# Editing a minibinder against a plant transmembrane protein 256 homolog

Target sequence: MNPMIWHKVAAISGMAALGLGTYGAHGFQPKDATYKQVWNTASLYHLVHTAALVGAPVTKHPHIFGGLLTAGILLFSGTCYTVAYLEDRKYAGTAPIGGFAFIAAWASLLL

Starting binder sequence: DIELLLSPAGIVGTIIVVGGVVSTIDARNNPDEDNPVVNFFVDIYLAIHDLAMQGQGEEELREIRRKRKAKR

Predicted complex (target, then binder):
Amino acid sequence: MNPMIWHKVAAISGMAALGLGTYGAHGFQPKDATYKQVWNTASLYHLVHTAALVGAPVTKHPHIFGGLLTAGILLFSGTCYTVAYLEDRKYAGTAPIGGFAFIAAWASLLL
Amino acid sequence: DIELLLSPAGIVGTIIVVGGVVSTIDARNNPDEDNPVVNFFVDIYLAIHDLAMQGQGEEELREIRRKRKAKR
């Protein structure tokens, strides 16, 4: 599989992160202010790990690093965005699974 | 895919993710047990949950960990 696929994934994710961040800053007005912070955390981790994803092709294990980062973005940031938008923590438990995926991605750089 | 899983990075990544999932399920299903490996993953789970949800939620797991710490 071509390791440069992770540049394409990062490009798509980066555009999404900018759009979702702009919405969070300008359009997102939750009733409970704690959800604004949940959204902002989602945006921060989305953008940081998207930037890391740009580097996946030059890592020792591009598909492990890139795959785990992508899974982490979807599970951590995706859950946080969803919880914040719906103002409902019912499904918040999938965010820590995304966090474990992020941890595994960063750990893969040592191995 | 099998090649990915057999590398050291693939093995460790699988342990981290699966360990986190299985440990939180085990803690919920066996609240009176005190397993240090399970407790390690549950503490990380709760730290990540605190980060994501601003310290709100997961009262069941927090109570399980509180009780396990109190037994010492």
């Amino acid at each position: 599989m071509n390791p440069m696929i992770w540049h394409k994934v990062a490009a798509i994710s980066g555009m999404a992160a900018l759009g979702l961040g702009t919405y969070g800053a300008h359009g997102f007005q939750p009733k409970d202010a704690t959800y604004k912070q949940v959204w902002n955390t989602a945006s921060l981790y989305h953008l940081v790990h998207t930037a890391a994803l740009v580097g996946a092709p030059v890592t020792k294990h591009p598909h492990i690093f890139g795959g785990l980062l992508t899974a982490g973005i979807l599970l951590f940031s995706g859950t946080c965005y969803t919880v914040a938008y719906l103002e409902d923590r019912k499904y918040a438990g999938t965010a820590p699974i995304g966090g474990f995926a992020f941890i595994a991605a960063w750990a893969s750089l040592l191995l | 895919d099998i090649e990915l899983l057999l590398s050291p990075a693939g093995i460790v990544g699988t342990i981290i993710v699966v360990g986190g999932v299985v440990s939180t399920i085990d803690a919920r299903n066996n609240p009176d047990e005190d397993n240090p490996v399970v407790n390690f993953f549950v503490d990380i789970y709760l730290a990540i949950h605190d980060l994501a949800m601003q310290g709100q939620g997961e009262e069941e797991l927090r109570e399980i960990r509180r009780k396990r710490k109190a037994k010492r």

The target is a transmembrane protein 256 homolog from flowering plants (Mesangiospermae), and the site is largely helical and hydrophobic. Helices 2 and 3 of the 72-residue binder lie against a stretch that includes target P96, I97 and F100. At one end, binder helix 1 reaches target I64. At the other, the loop after helix 3 meets target Q37, V38, T41 and R89.

All structures and outcomes here are computed, and none has been tested experimentally. Each variant is made from, and compared with, the parent, meaning the best design up to that point. Edits always refer to binder residues.

1. V21T+N39D is predicted to reduce affinity. Binder V21 rests against target I97, whereas threonine only grazes it. Exchanging a methyl group for a hydroxyl probably suits this nonpolar neighbor poorly. Position 39 has no lasting contact with the target in either form, though an indirect effect remains possible. The parent is kept.

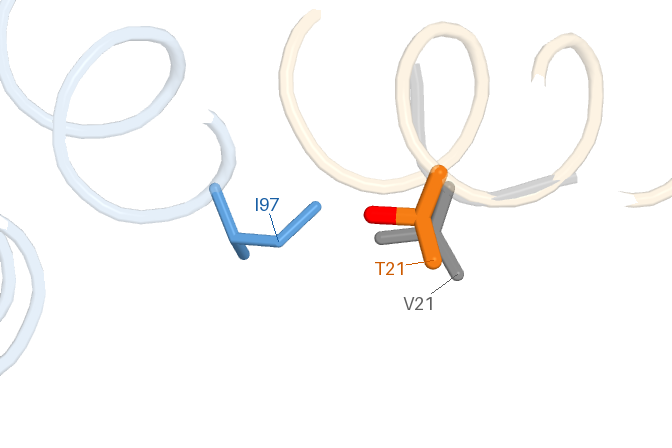
V21T beside target I97, with the old side chain in gray, the new one in orange and target residues in blue. Here and below, any dashes link polar atoms that lie close in one sampled model; the text goes by what most predictions agree on, which may be fewer bonds.

2. With L4D+Y45W+Q56F, the modelled association is about on par with the parent's. Binder D4 keeps the contact with target I64 and adds a hydrogen bond to target H61. Tryptophan at 45 reaches target I97 but gives up the tyrosine's hydrogen bond to the target G93 backbone, and phenylalanine at 56 loses the bond to target R89. Gains and losses may cancel, and the parent stays.

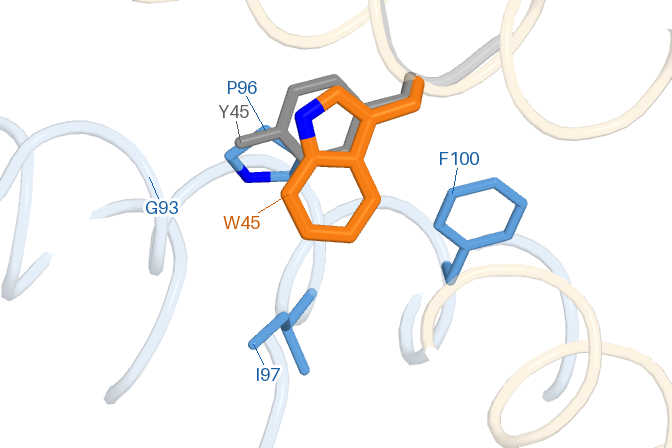
Y45W among target G93, P96, I97 and F100.

3. Carrying L4Q+E58S, the binder is expected to bind less readily. Glutamine at 4 touches target H61, H63 and I64 and hydrogen-bonds to the H63 backbone. However, binder I16 loses target I103, and position 58 loses its faint contact with target G93. The contacts do not single out a cause. Neither edit is kept.

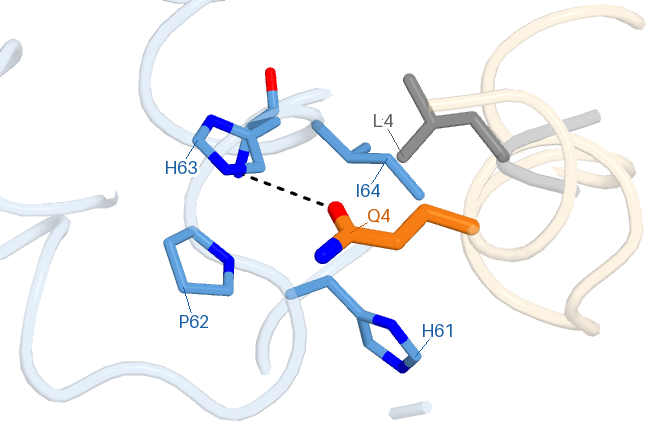
L4Q beside target H61, P62, H63 and I64.

4. The L5I+I48M variant shows essentially unchanged predicted binding. Position 5 stays out of the interface. Methionine at 48 retains target P96 and G99 but lets go of target F76, a loss that seems tolerable here. The parent stays.

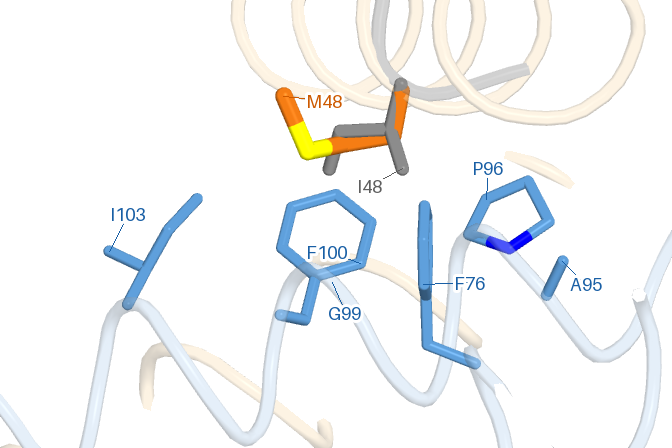
I48M with target F76, A95, P96, G99, F100 and I103.

5. I16V+A52L+Q56E is predicted to reduce affinity sharply and is discarded. The binder cannot be placed reliably, so only the old contacts offer clues. Binder I16 lies against target F100, I103 and A104, and valine would shorten its reach. Binder A52 sits against target F76, where leucine may not fit. The effect of changing Q56, which bonds to target R89, cannot be separated from these.

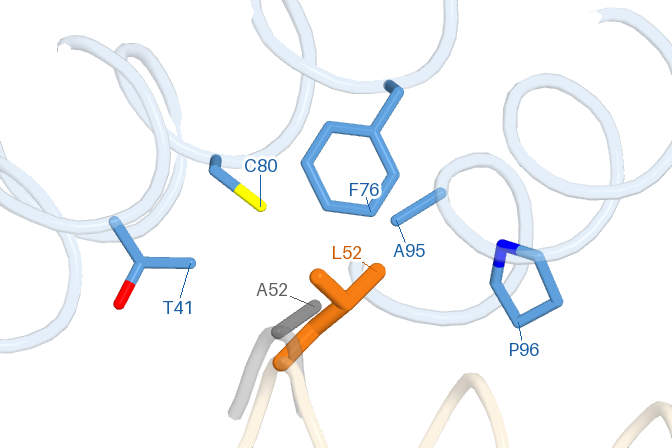
A52L near target T41, F76, C80, A95 and P96.

6. With A9N+I48M+H49L, the computed association is strongly disfavored. Asparagine at 9 adds hydrogen bonds to target H61 and the target S108 backbone, and leucine at 49 adds target A92. Meanwhile, position 48 loses target F76 and binder I16 loses target I103. Since I48M was tolerated in variant 4, suspicion falls on the other edits, perhaps through crowding at position 9. The parent stays.

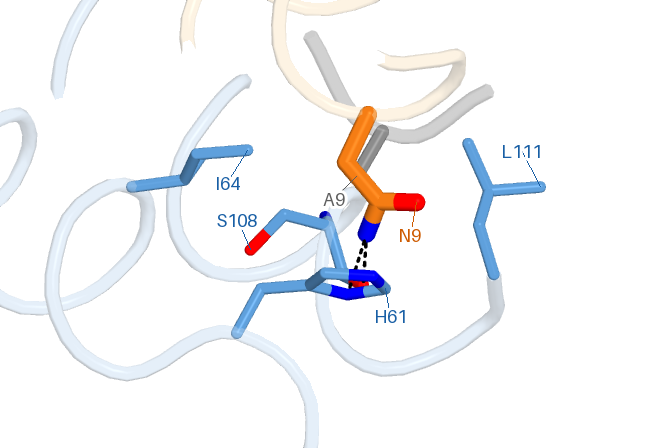
A9N among target H61, I64, S108 and L111.

7. Carrying V21I+Q56E, the binder is predicted to bind more readily. Isoleucine keeps the contact with target I97 and offers it more nonpolar surface. Glutamate turns the hydrogen bond with the positively charged target R89 into a salt bridge. Either edit could account for the gain, and both enter the new parent.

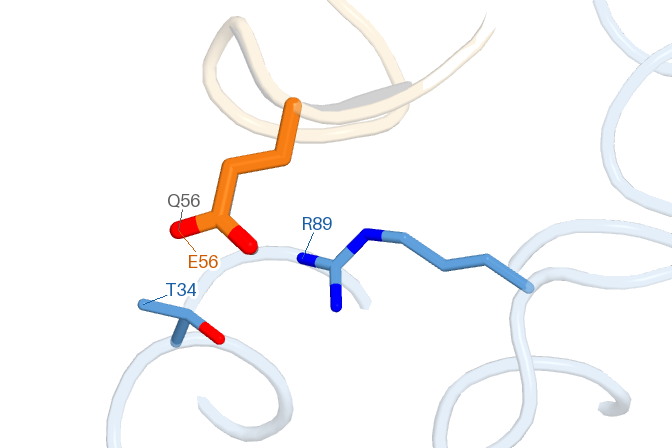
Q56E with target T34 and R89.

8. The A9T+A52S variant shows greatly reduced binding in the prediction. Threonine at 9 hydrogen-bonds to target H61 and adds contacts with target I64 and L111, while serine at 52 stays against target F76. Nearby, binder L51 loses target F76 and binder Q54 loses its bond to target T41. Both edits put a hydroxyl where a small nonpolar side chain sat, which may disturb a close fit. Neither is kept.

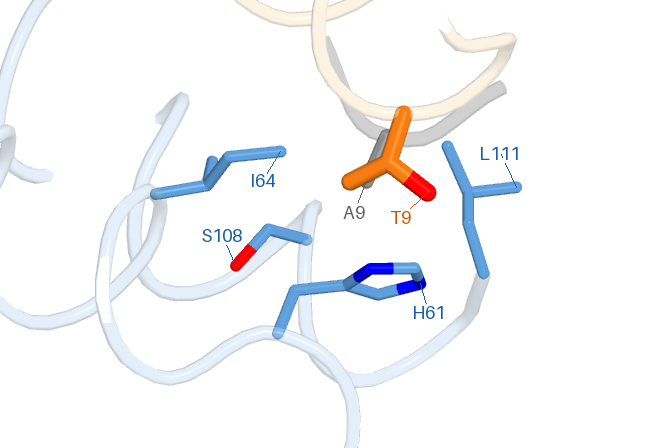
A9T among target H61, I64, S108 and L111.

9. P8W+I21V+H49F is predicted to lower affinity substantially. Tryptophan at 8, like proline, only brushes target L111. Valine at 21 still meets target I97, and phenylalanine at 49 adds target A92 to its contact with P96. These contacts do not explain the drop, although this is the second poor result involving a hydrophobic replacement for binder H49. The parent stays.

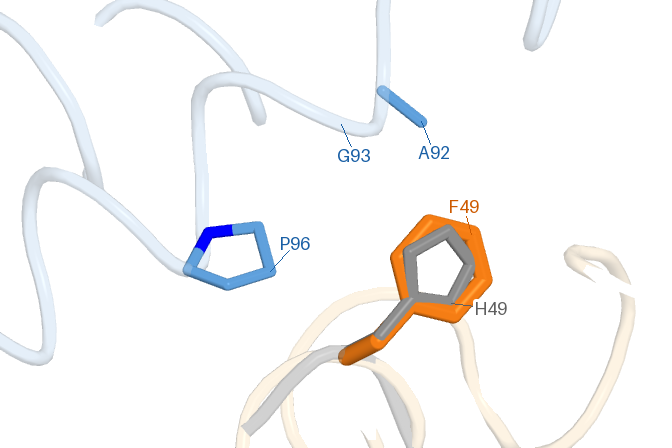
H49F beside target A92, G93 and P96.

10. With L4D+Q54P+E56L, the modelled association is favored over the parent's. Aspartate at 4 again hydrogen-bonds to target H61. Proline at 54 keeps target Q37 but forfeits the bond to target T41. Leucine at 56 gives up the salt bridge and settles against target T34 and Y35, while the backbone at binder positions 56 and 57 hydrogen-bonds to target R89. Proline may steady the loop in this arrangement, but no edit is tested alone. All three enter the new parent.

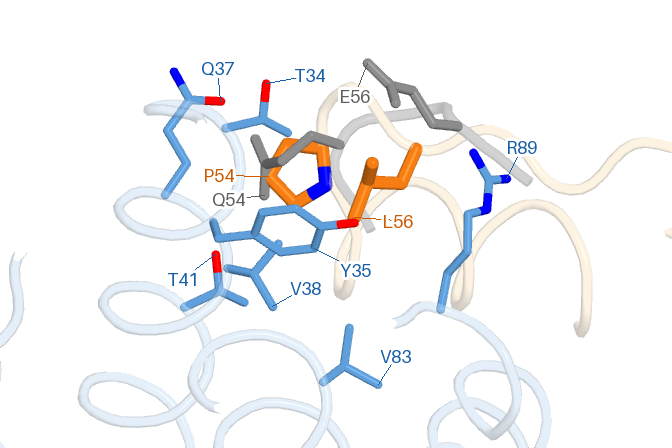
E56L and Q54P with target T34, Y35, Q37, V38, T41, V83 and R89.

11. Carrying A9G+Y45F, the binder is expected to bind far less readily. Glycine at 9 loses target H61 and only skims target S108 and L111, and it may also loosen the helix. Phenylalanine at 45 lacks the hydroxyl that bonds to the target G93 backbone, and it loses target I97. The bonds from binder D4 to target H61 and from binder L56 to target R89 also vanish, suggesting a shift across the interface. The parent stays.

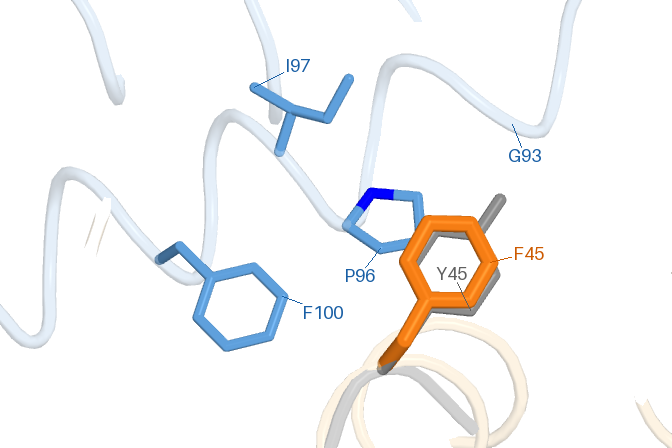
Y45F among target G93, P96, I97 and F100.

12. The D4S+L51F variant shows much weaker predicted binding. Serine at 4 keeps target I64 but loses both contact and hydrogen bond with target H61. Phenylalanine at 51 extends beyond target Y45 to T41 and F76, while binder M53 loses target C80. The larger ring may displace the neighboring loop, and the lost bond may also matter. Both edits are dropped.

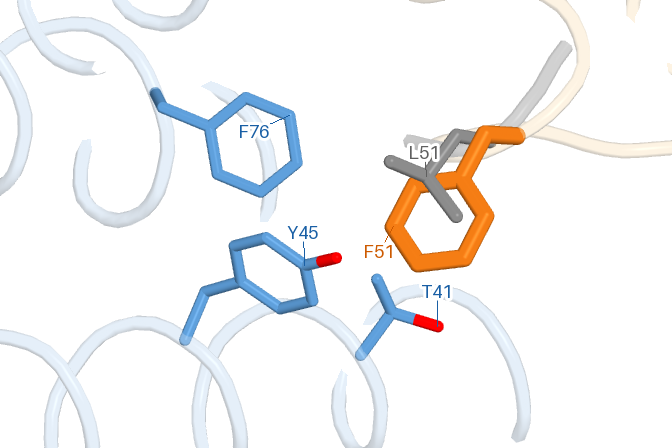
L51F against target T41, Y45 and F76.

13. G20M+I48M is predicted to reduce affinity markedly. Methionine at 20 presses against target I97 and F100, where glycine made only a faint contact with F100. Methionine at 48 keeps the old contacts and adds target F100. Binder I21 and Y45, however, both lose target I97. Because I48M was tolerated in an earlier parent, added bulk at 20 is the likelier cause. The parent stays.

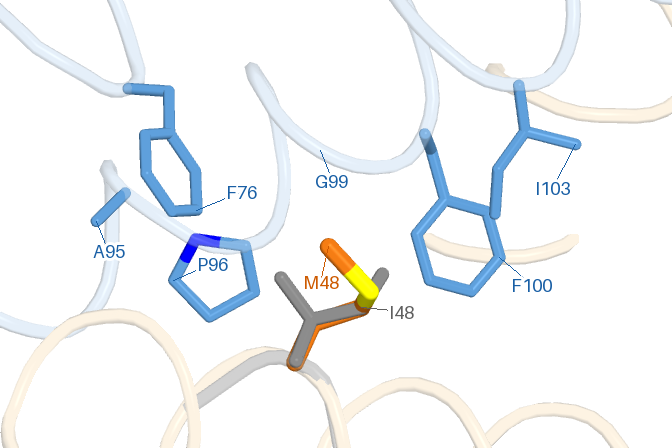
I48M with target F76, A95, P96, G99, F100 and I103.

14. With P8K+M53Q+L56A, the computed association is heavily disfavored, and no dependable bound structure emerges. In the parent, binder M53 fills a hydrophobic pocket formed by target V38, C80, V83 and A92, which would probably suit a polar amide poorly. Alanine at 56 removes most of the side chain that meets target T34 and Y35. Binder P8 is marginal to the interface, but lysine could alter the start of its helix. None is kept.

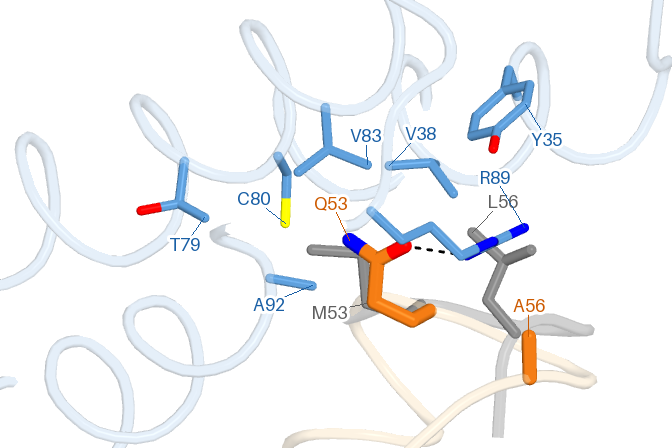
M53Q and L56A with target Y35, V38, T79, C80, V83, R89 and A92.

15. Carrying I21A+Y45W+M53L, the binder is predicted to bind much less readily. Alanine at 21 still touches target I97, with less surface to offer. Tryptophan at 45 gains target F76 and A95 but loses I97 and the bond to G93. Leucine at 53 gains target T41 but loses V83 and A92, suggesting that a branched chain fills the pocket less well than methionine. The parent stays.

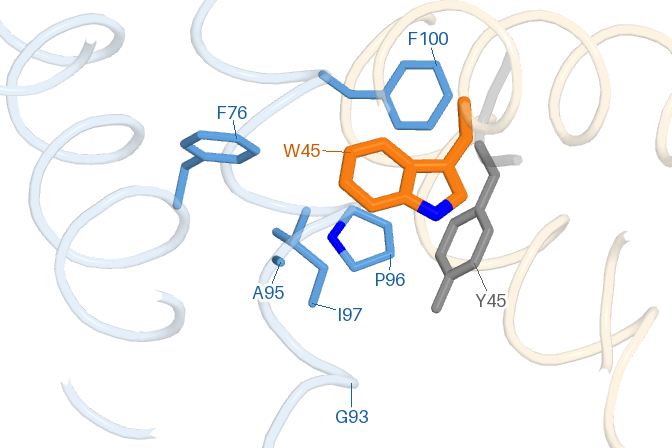
Y45W among target F76, G93, A95, P96, I97 and F100.

16. The I16Y+V17L variant shows a large loss of predicted binding, and its placement on the target is uncertain. In the parent, binder I16 fits against target F100, I103 and A104, and binder V17 against target A101. Both replacements are larger and may hold the helices apart. The variant is discarded.

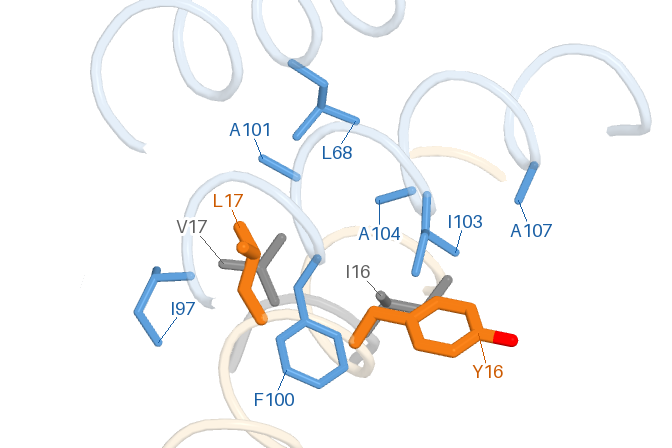
I16Y and V17L near target L68, I97, F100, A101, I103, A104 and A107.

17. V12L+I16Y is predicted to reduce affinity severely, again without a reliable bound structure. Leucine enlarges the side chain that meets target L111. Tyrosine at 16 is shared with variant 16, making it the leading suspect, though it is never tested alone. The parent stays.

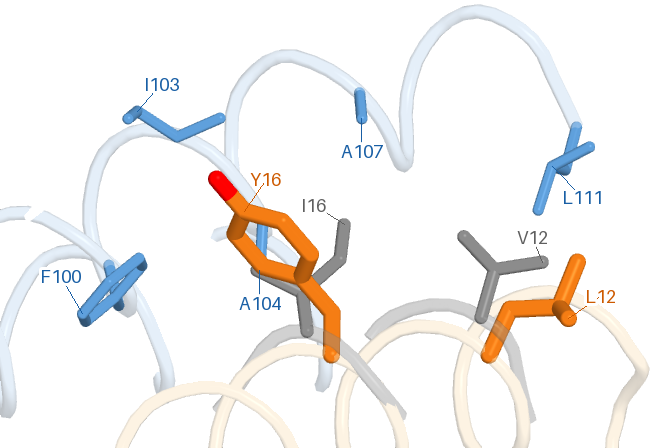
I16Y and V12L near target F100, I103, A104, A107 and L111.

The best design overall is variant 10, which differs from the start by L4D+V21I+Q54P+Q56L. It is predicted to bind far better than the starting binder, and its interface is modelled with confidence.

Final binder sequence: DIEDLLSPAGIVGTIIVVGGIVSTIDARNNPDEDNPVVNFFVDIYLAIHDLAMPGLGEEELREIRRKRKAKR

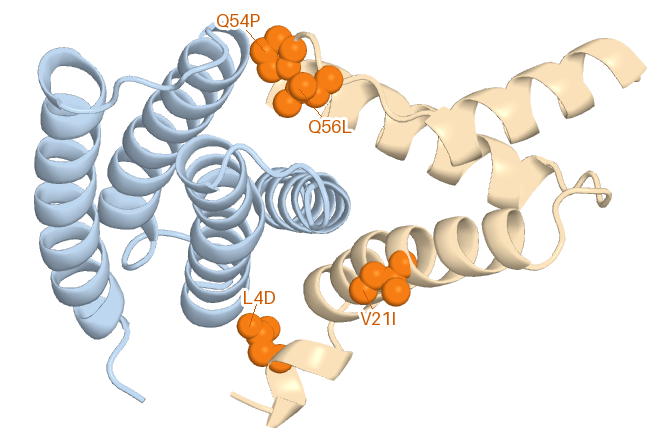
The whole final complex, with the target in pale blue, the binder in pale orange and the side chains that differ from the start as orange spheres.

The predictions favor a closely fitted, mostly nonpolar core, although the grouped edits make each preference an inference. Binder I16, F41, I44 and Y45 surround target F100, while binder I21 meets target I97 and binder I48 meets target F76 and P96. Position 16 appears to need a medium aliphatic side chain, since every variant with valine or tyrosine there fares badly. Tyrosine at 45 offers both a ring and a hydrogen bond to target G93, though tryptophan is tolerated in one combination. Small residues are favored at the close approaches: alanine at 9 and 52, and glycine at 20.

At the edges, the predictions favor aspartate at binder position 4 for target H61, methionine at 53 for the hydrophobic pocket, and proline at 54 with leucine at 56, leaving the loop backbone to bond with target R89. They argue against extra bulk in tight spaces, polar groups at 9, 21, 52 and 53, and hydrophobic replacements for binder H49. Added contacts alone are a poor guide, because they often come at the expense of the fit elsewhere.